# Matching a minibinder to the surface of ThiS

The site on ThiS, a sulfur carrier protein from Aliivibrio, poses a mixed chemical problem. Hydrophobic side chains lie among polar groups, charged residues and exposed backbone, so a binder has to cover greasy surface while compensating any polar group that it separates from water.

Target sequence: MSDLMSIELNGVSYRVEVTHTLSSFLEYHGIDTQGCAVAISNQIIPRSEWQKRGLSQGESISLFQAIAGG

Starting minibinder, 85 residues: MSMYNFARNTDGKGNIHVIIQDGDKVAAVVRDRKTKTYTVQFARKISYLDVKPISPVVTLKTREELLERLRSVGLDVPYEELGLN

Structure prediction before any mutation:
């Protein structure tokens, strides 16, 4: 089944398959997530949860590059 | 040493999202354009690659409440630097 949804990343809208998780979405668009934090719908998503976090129509992802400590 | 990093976006509904970082302290803030309220959740950087939430998401009604809440965890950020206009 090839259903699409709209997902925003840092204010930019993407049309993607509804089966994406947070990690597969970021990987599919070639986004370098090294040193990054992510929030969705006002909630920070720990990196350990990215592979399991499904996405839903209209969710807005905020990707934040953290400064490495050292 | 205290250095703030910011990541911001505006979603398709006009809500402004900002992540604030100062060392291992992280806050995620959203300004809801329709209700004119703020939500905030705090997190802690637990490794180079990971950030873990340490509070629930709370809703605040005024900029003064937001600033006080941020200060309570050591994030003394002038409102103008949040970019929530």
């Amino acid at each position: 089944m090839s259903d699409l949804m709209s997902i925003e990343l840092n204010g930019v809208s993407y049309r993607v398959e509804v089966t994406h998780t947070l990690s597969s979405f970021l990987e599919y668009h070639g986004i370098d997530t090294q040193g990054c934090a992510v929030a969705i719908s006002n909630q920070i998503i720990p990196r350990s949860e990215w592979q399991k976090r499904g996405l839903s129509q209209g969710e807005s992802i905020s990707l934040f590059q953290a400064i490495a400590g050292g | 040493m205290s250095m703030y990093n910011f990541a911001r976006n505006t979603d398709g509904k006009g809500n402004i999202h900002v992540i604030i970082q100062d060392g291992d302290k992280v806050a995620a803030v959203v300004r809801d354009r329709k209700t004119k309220t703020y939500t905030v959740q705090f997190a802690r950087k637990i490794s180079y690659l990971d950030v873990k939430p340490i509070s629930p998401v709370v809703t605040l009604k005024t900029r003064e409440e937001l600033l006080e809440r941020l200060r309570s965890v050591g994030l003394d950020v002038p409102y103008e630097e949040l970019g929530l206009n």

In the starting model, the binder's strands lie across target Phe64 and Ile44. Its first strand and the adjoining loop meet target Glu8, Asn10 and Ser62, while binder residues 48 to 50 reach the region around target Gly35 and Arg47.

All structures and effects here are computed rather than measured, with each effect drawn from a comparison of predicted interfaces. Each round makes substitutions in the current lead, the best binder so far, and is judged against it.

## Round 1

This round tries aspartate 50 to tryptophan with proline 53 to leucine; binding drops, according to the model. In the lead, Asp50 hydrogen-bonds to the backbone of target Arg47, and Pro53 rests on target Ile44 and Pro46. The variant cannot be placed reliably, so its contacts are unknown and neither substitution can be singled out. The starting design stays.

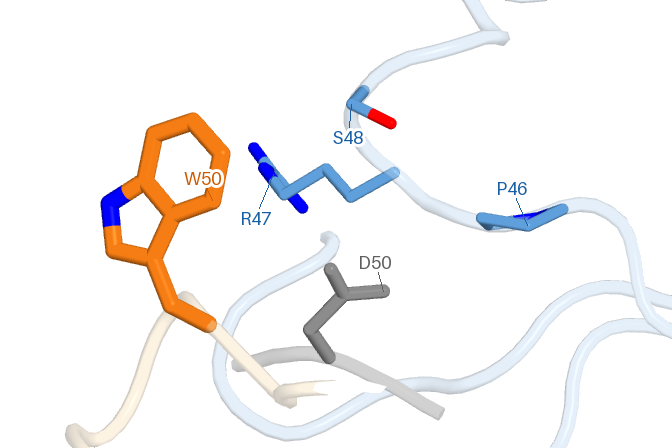
Aspartate 50 to tryptophan, with the old side chain gray, the new one orange, and target Pro46, Arg47 and Ser48 blue. Here and below, any dashes link polar atoms that lie close in one sampled model; the description keeps to bonds found in a majority of the models.

## Round 2

For leucine 49 to aspartate, the prediction is greatly enhanced binding. Leucine simply lies against target Gln34 and Arg47. Aspartate keeps contact with that arginine, adds a salt bridge and a backbone hydrogen bond to it, and bonds to the backbone of target Gly35. Elsewhere, binder His17 gains a hydrogen bond to target Ser62. A carboxylate probably suits this spot because it answers both a positive charge and a backbone donor. The variant becomes the current lead.

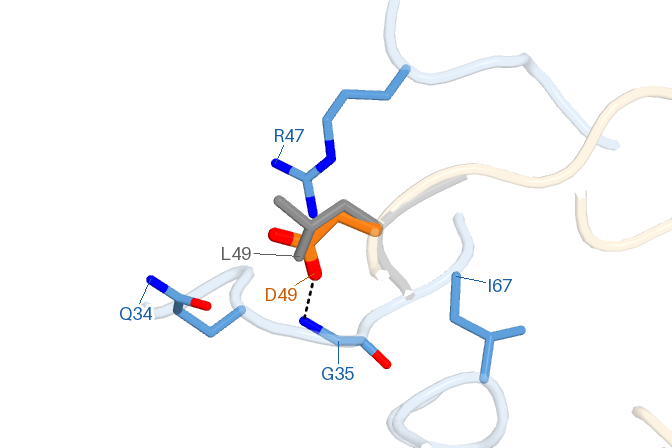
Leucine 49 to aspartate, beside target Gln34, Gly35 and Arg47.

## Round 3

Consider isoleucine 19 to leucine with valine 51 to leucine. Relative to the current lead, predicted affinity is raised. Binder position 19 meets target Phe64 either way, but Leu51 settles against target Ala37 and Ile44, which valine only grazes. Longer hydrophobic reach is a plausible explanation, although neither change is tested alone. Both are carried forward.

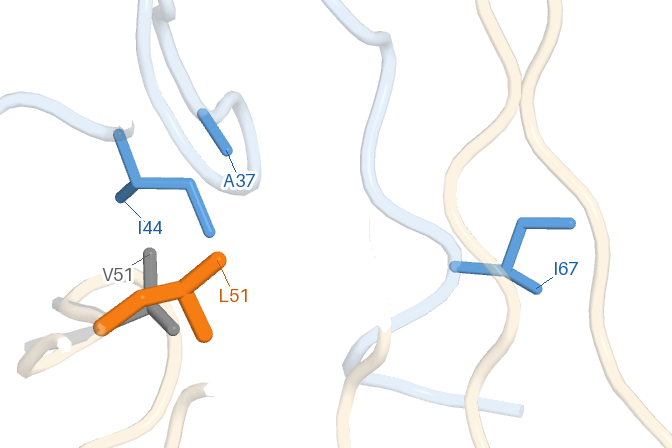
Valine 51 to leucine, with target Ala37, Ile44 and Ile67.

## Round 4

Modeled here is aspartate 11 to asparagine with leucine 19 to proline, and the pair appears to impair binding severely. Binder Asn11 gains contacts with target Asn10 and Gly11, and Pro19 still touches target Phe64, but binder Gly12 loses its backbone bond to target Glu8. Proline lacks the amide hydrogen used in strand pairing, so it may disturb the binder's sheet. Neither change is kept.

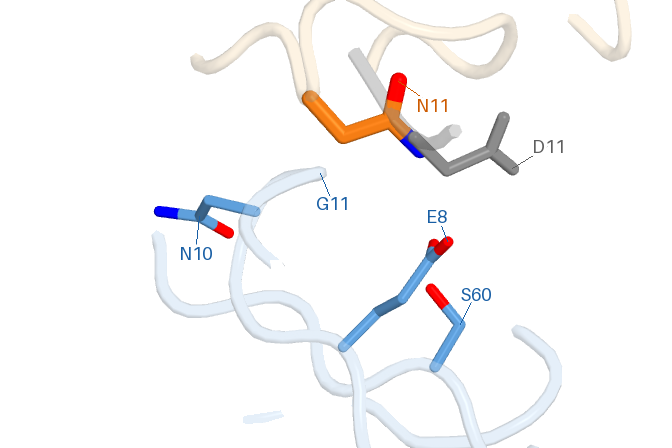
Aspartate 11 to asparagine, near target Glu8, Asn10 and Gly11.

## Round 5

Predicted affinity for the glutamine 21 to phenylalanine variant stays about the same. Glutamine only brushes target Ile67, and the ring finds no lasting partner, so little seems to be lost or gained. The lead is unchanged.

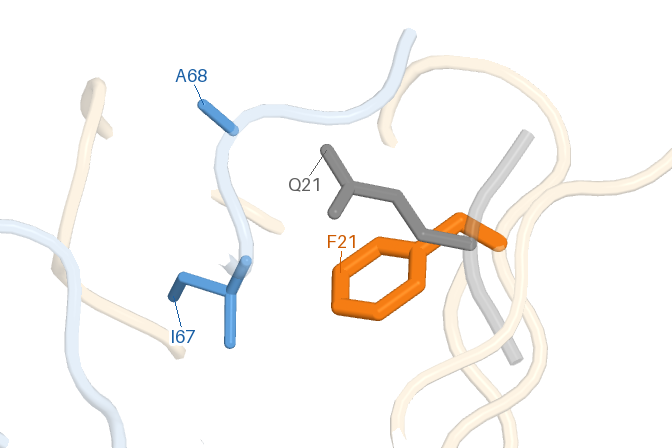
Glutamine 21 to phenylalanine, with target Ile67 and Ala68.

## Round 6

This round tries aspartate 11 to glutamate, tyrosine 48 to arginine and aspartate 50 to leucine; modeled binding drops sharply. Of the original residues, only Asp50 makes firm contact, with target Arg47. The variant has no dependable placement and is set aside. Removing an acid and adding a positive charge near that arginine may be unfavorable.

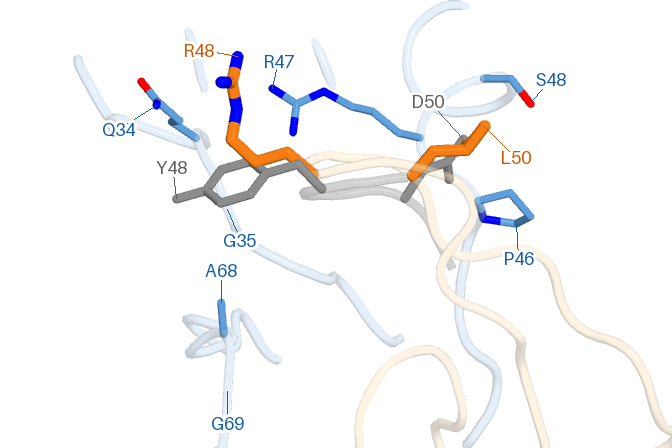
Aspartate 50 to leucine and tyrosine 48 to arginine, around target Gly35, Arg47 and Ala68.

## Round 7

For tyrosine 48 to serine with leucine 51 to methionine, the prediction is reduced binding. Serine, like tyrosine, only skims the target. Methionine keeps target Ala37 and Ile44 and adds Ile67, while binder Asp49 stops packing against target Gly35. These contacts do not clearly explain the decline, and the lead stands.

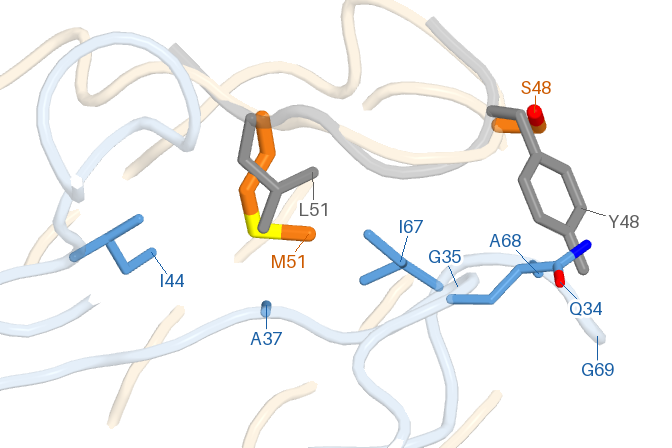
Leucine 51 to methionine and tyrosine 48 to serine, with target Gly35, Ala37, Ile44 and Ile67.

## Round 8

Consider asparagine 5 to phenylalanine, aspartate 49 to threonine and aspartate 50 to tyrosine. Expected affinity falls far below that of the current lead. Binder Asn5 has no stable contact in the lead, whereas both aspartates engage target Arg47. Losing their charge is a likely cause, but there is no trustworthy model of the new complex to inspect. None is retained.

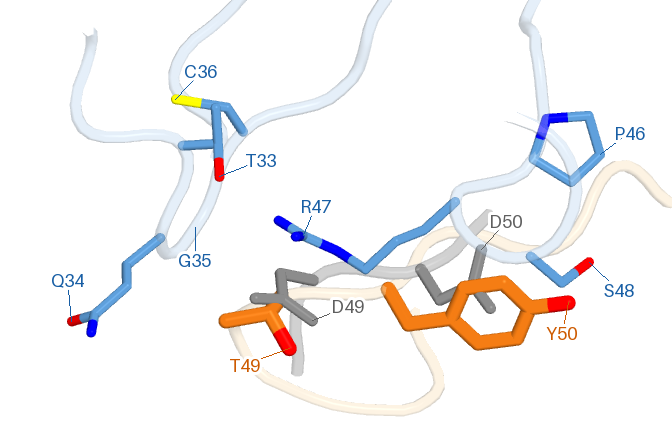
Aspartate 49 to threonine and aspartate 50 to tyrosine, near target Gly35 and Arg47.

## Round 9

Modeled here is alanine 28 to lysine, which appears to impair binding. Alanine touches target Ile44; lysine also reaches target Ala39, Asn42 and Phe64, while binder Asp49 loses its hydrogen bond to target Gly35. The cost of bringing a charge into this largely hydrophobic patch may outweigh the added contact. The lead keeps alanine.

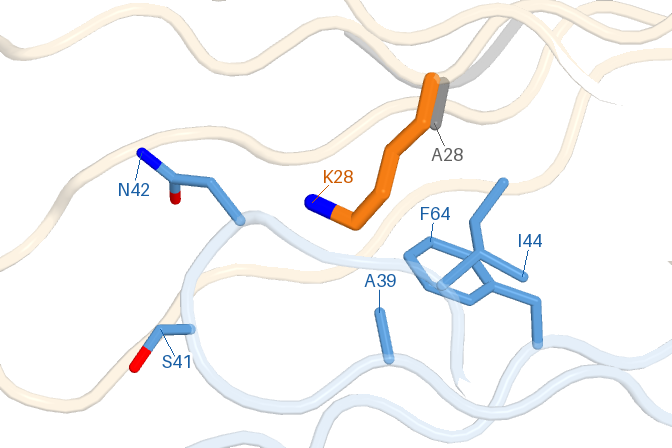
Alanine 28 to lysine, among target Ala39, Asn42, Ile44 and Phe64.

## Round 10

Predicted affinity for the glycine 12 to proline variant goes down steeply. Glycine's backbone hydrogen bond to target Glu8 gives way to simple packing against target Glu8 and Gly11, and binder His17 loses its bond to target Ser62. Proline restricts the backbone and cannot donate a hydrogen bond, and either property could hurt this loop. Glycine stays.

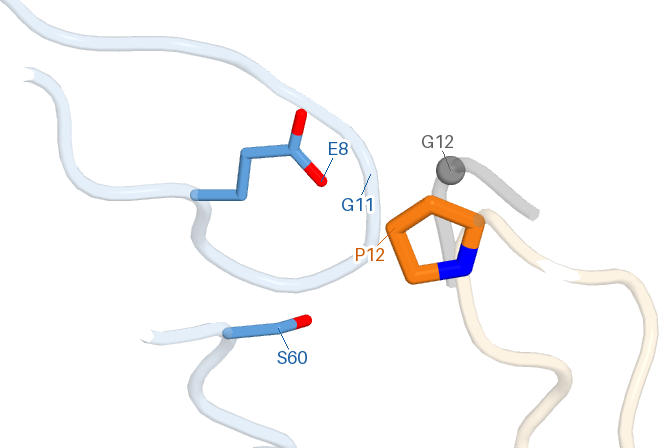
Glycine 12 to proline, beside target Glu8, Gly11 and Ser60.

## Round 11

This round tries histidine 17 to tyrosine; binding drops markedly, according to the model. Both rings lie against target Phe64, but only histidine hydrogen-bonds to target Ser62. Binder Asp49 also loses its bond to target Gly35. Tyrosine's hydroxyl probably sits too far out to stand in for a ring nitrogen. Histidine is retained.

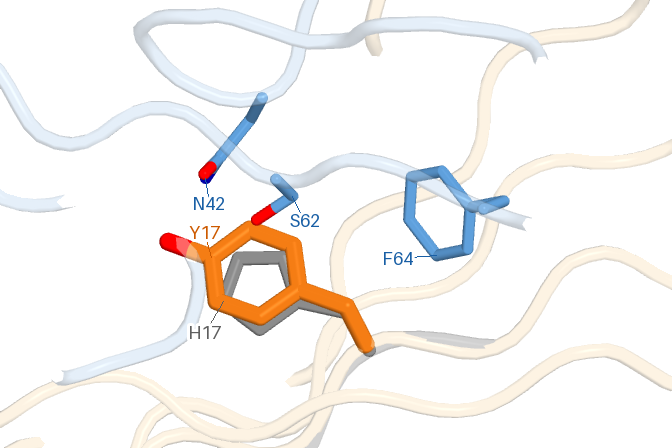
Histidine 17 to tyrosine, with target Asn42, Ser62 and Phe64.

## Round 12

For tyrosine 48 to leucine, the prediction is weaker binding. Tyrosine lightly touches target Gln34, Gly35, Ala68 and Gly69, whereas leucine grazes only the last. Neighboring binder Asp49 loses its salt bridge to target Arg47, which suggests that the ring helps position the loop. The lead is unchanged.

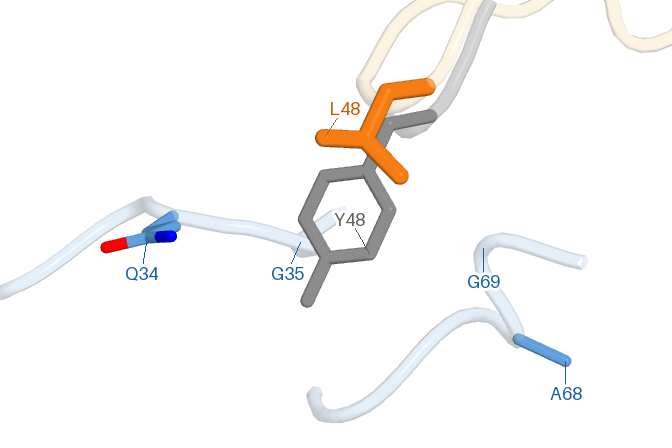
Tyrosine 48 to leucine, near target Gly35, Ala68 and Gly69.

## Round 13

Consider glutamine 21 to phenylalanine, alanine 28 to leucine and phenylalanine 42 to lysine. Relative to the current lead, computed affinity is raised. Binder Leu28 extends from target Ile44 to Asn42 and Phe64, covering much the same ground as lysine in round 9 without the charge. Binder Phe21 now rests on target Ile67, while binder position 42 has no persistent contact before or after.

Leucine is an appealing explanation, since Phe21 alone makes little difference, but the contributions cannot be separated. All three enter the current lead.

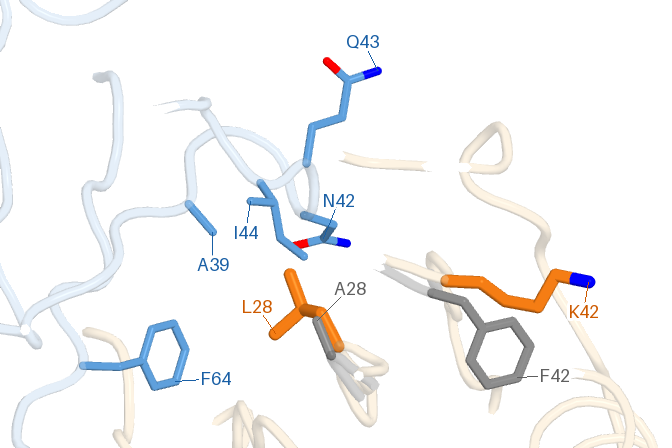
Alanine 28 to leucine and phenylalanine 42 to lysine, with target Asn42, Ile44 and Phe64.

## Round 14

Modeled here are aspartate 11 to tyrosine, lysine 45 to alanine and aspartate 50 to glutamate, which together appear to impair binding. Tyrosine gains contact with target Asn10, and glutamate bonds to target Ser48 as well as Arg47. However, alanine gives up lysine's hydrogen bond to the backbone of target Ile67, and binder Gly12 and His17 lose their hydrogen bonds too. The losses seem to dominate, and the lead stands.

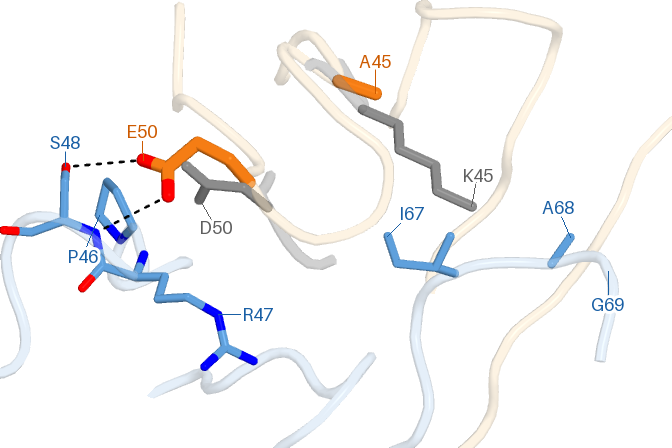
Aspartate 50 to glutamate and lysine 45 to alanine, near target Arg47, Ser48 and Ile67.

## Round 15

With asparagine 9 to glutamate, leucine 19 to methionine and tyrosine 48 to isoleucine, predicted affinity goes down. Methionine reaches beyond target Phe64 to Ala37 and Ile44. Against that, glutamate lacks asparagine's bond to the backbone of target Leu63, and isoleucine loses the packing that tyrosine now makes against target Gly35 and Ala68. Either loss could matter, and none of the changes is kept.

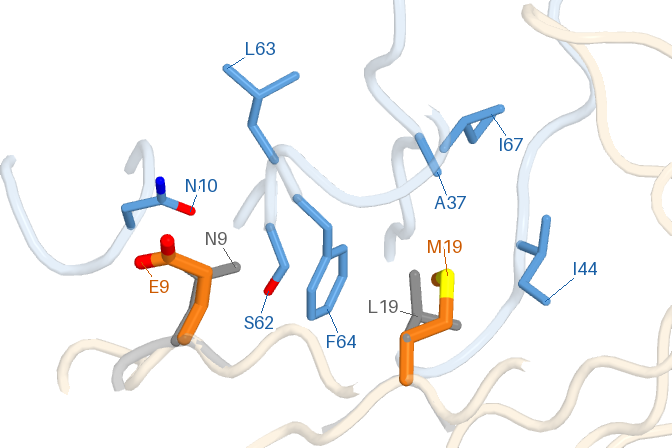
Asparagine 9 to glutamate and leucine 19 to methionine, with target Asn10, Ile44, Leu63 and Phe64.

## Round 16

This round tries asparagine 9 to phenylalanine; modeled binding drops. The ring lies against target Asn10, Ser62 and Phe64 but cannot reproduce asparagine's hydrogen bonds to target Asn10 and Leu63. Binder Gly12 also loses its bond to target Glu8. Polar pairing seems worth more than bulk here, and asparagine stays.

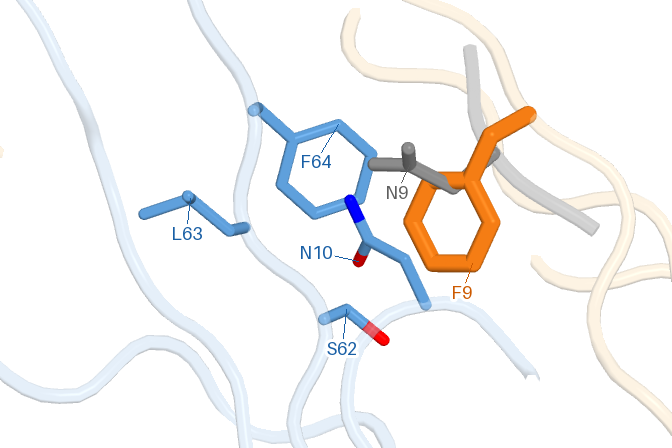
Asparagine 9 to phenylalanine, beside target Asn10, Ser62, Leu63 and Phe64.

## Round 17

For asparagine 9 to tyrosine, valine 18 to tyrosine and lysine 45 to alanine, the prediction is much weaker binding. Binder Tyr9 bonds to target Ser62 in place of Asn10 and Leu63, position 18 remains marginal, and alanine forfeits the bond to target Ile67. Binder Phe21, Tyr48 and Asp50 also lose packing, suggesting a widespread disturbance. The variant is set aside.

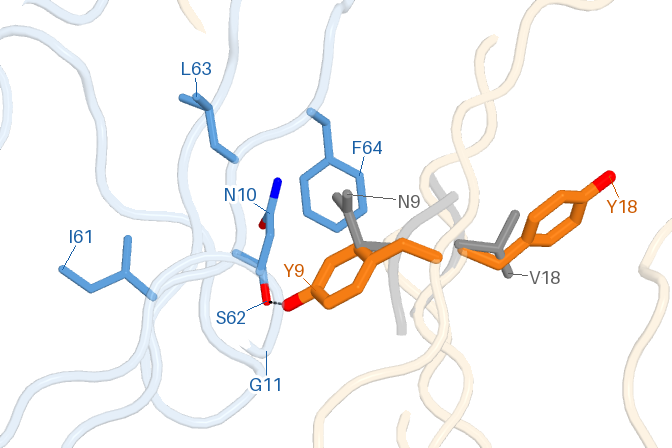
Asparagine 9 to tyrosine and valine 18 to tyrosine, near target Asn10, Ser62 and Phe64.

## Round 18

Consider threonine 10 to histidine with aspartate 49 to tyrosine. Relative to the current lead, expected affinity is lowered. Histidine makes a backbone bond to target Gly11, which threonine only brushes. Tyrosine keeps the backbone bond to target Arg47 but loses the salt bridge and the hydrogen bond to target Gly35. This fits a preference for an acid at position 49 without isolating it. The lead stands.

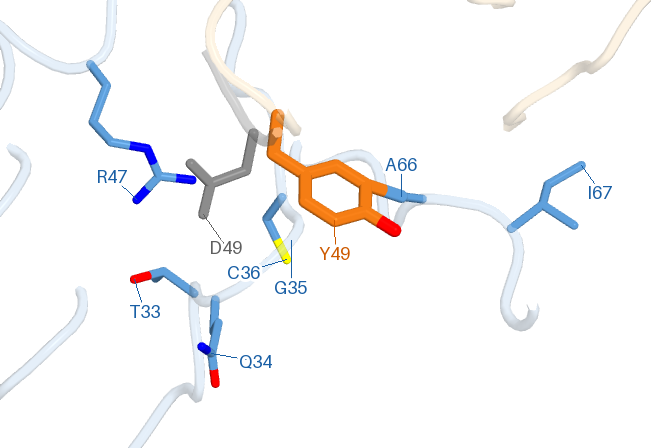
Aspartate 49 to tyrosine, with target Gln34, Gly35 and Arg47.

## Round 19

Modeled here are threonine 10 to glutamate, tyrosine 48 to phenylalanine and leucine 51 to isoleucine, which appear to leave binding about the same. Binder position 10 stays peripheral. Phenylalanine preserves the contacts with target Gly35 and Ala68, hinting that tyrosine's hydroxyl is dispensable, while isoleucine holds target Ile44 but lets go of Ala37 and Ile67. The lead is unchanged.

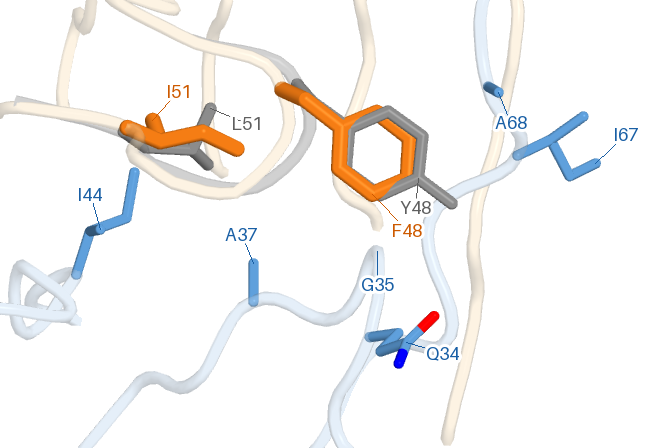
Leucine 51 to isoleucine and tyrosine 48 to phenylalanine, around target Gly35, Ala37, Ile44 and Ala68.

## What the predictions favor

The best design overall comes from round 13 and is predicted to bind far better than the start. It carries Leu19, Phe21, Leu28, Lys42, Asp49 and Leu51.

Final sequence: MSMYNFARNTDGKGNIHVLIFDGDKVALVVRDRKTKTYTVQKARKISYDDLKPISPVVTLKTREELLERLRSVGLDVPYEELGLN

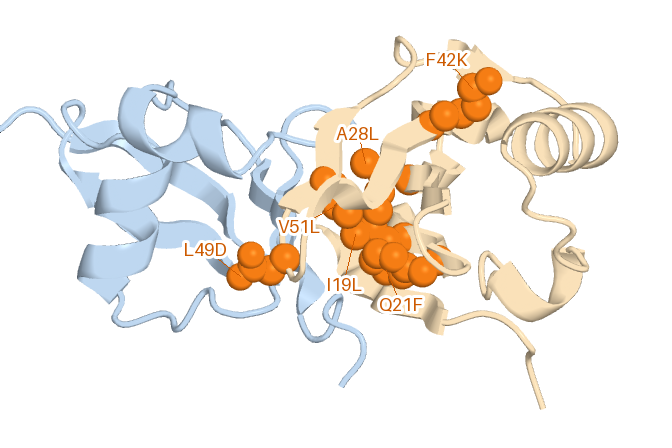
The final complex, with the target pale blue, the binder pale orange, and side chains that differ from the start as orange spheres.

The predictions favor uncharged, hydrophobic cover for target Ile44, Phe64 and Ile67. Binder leucines 19, 28 and 51 supply it along with Phe21, although their gains appear only in combinations. The clearest single improvement is aspartate at binder position 49, which pairs with target Arg47 and the Gly35 backbone. Its neighbors seem best as an aromatic ring at 48 and another aspartate at 50.

Around this core, the models favor well-placed hydrogen bonds: binder Asn9 to target Asn10 and Leu63, binder Gly12 to target Glu8, binder His17 to target Ser62 and, less certainly, binder Lys45 to target Ile67.

In the binder, they disfavor lysine at 28, proline at 12 and probably at 19, and removal of the acids facing target Arg47. They also disfavor larger rings at 9 or 17, where extra bulk does not appear to repay the loss of a hydrogen bond.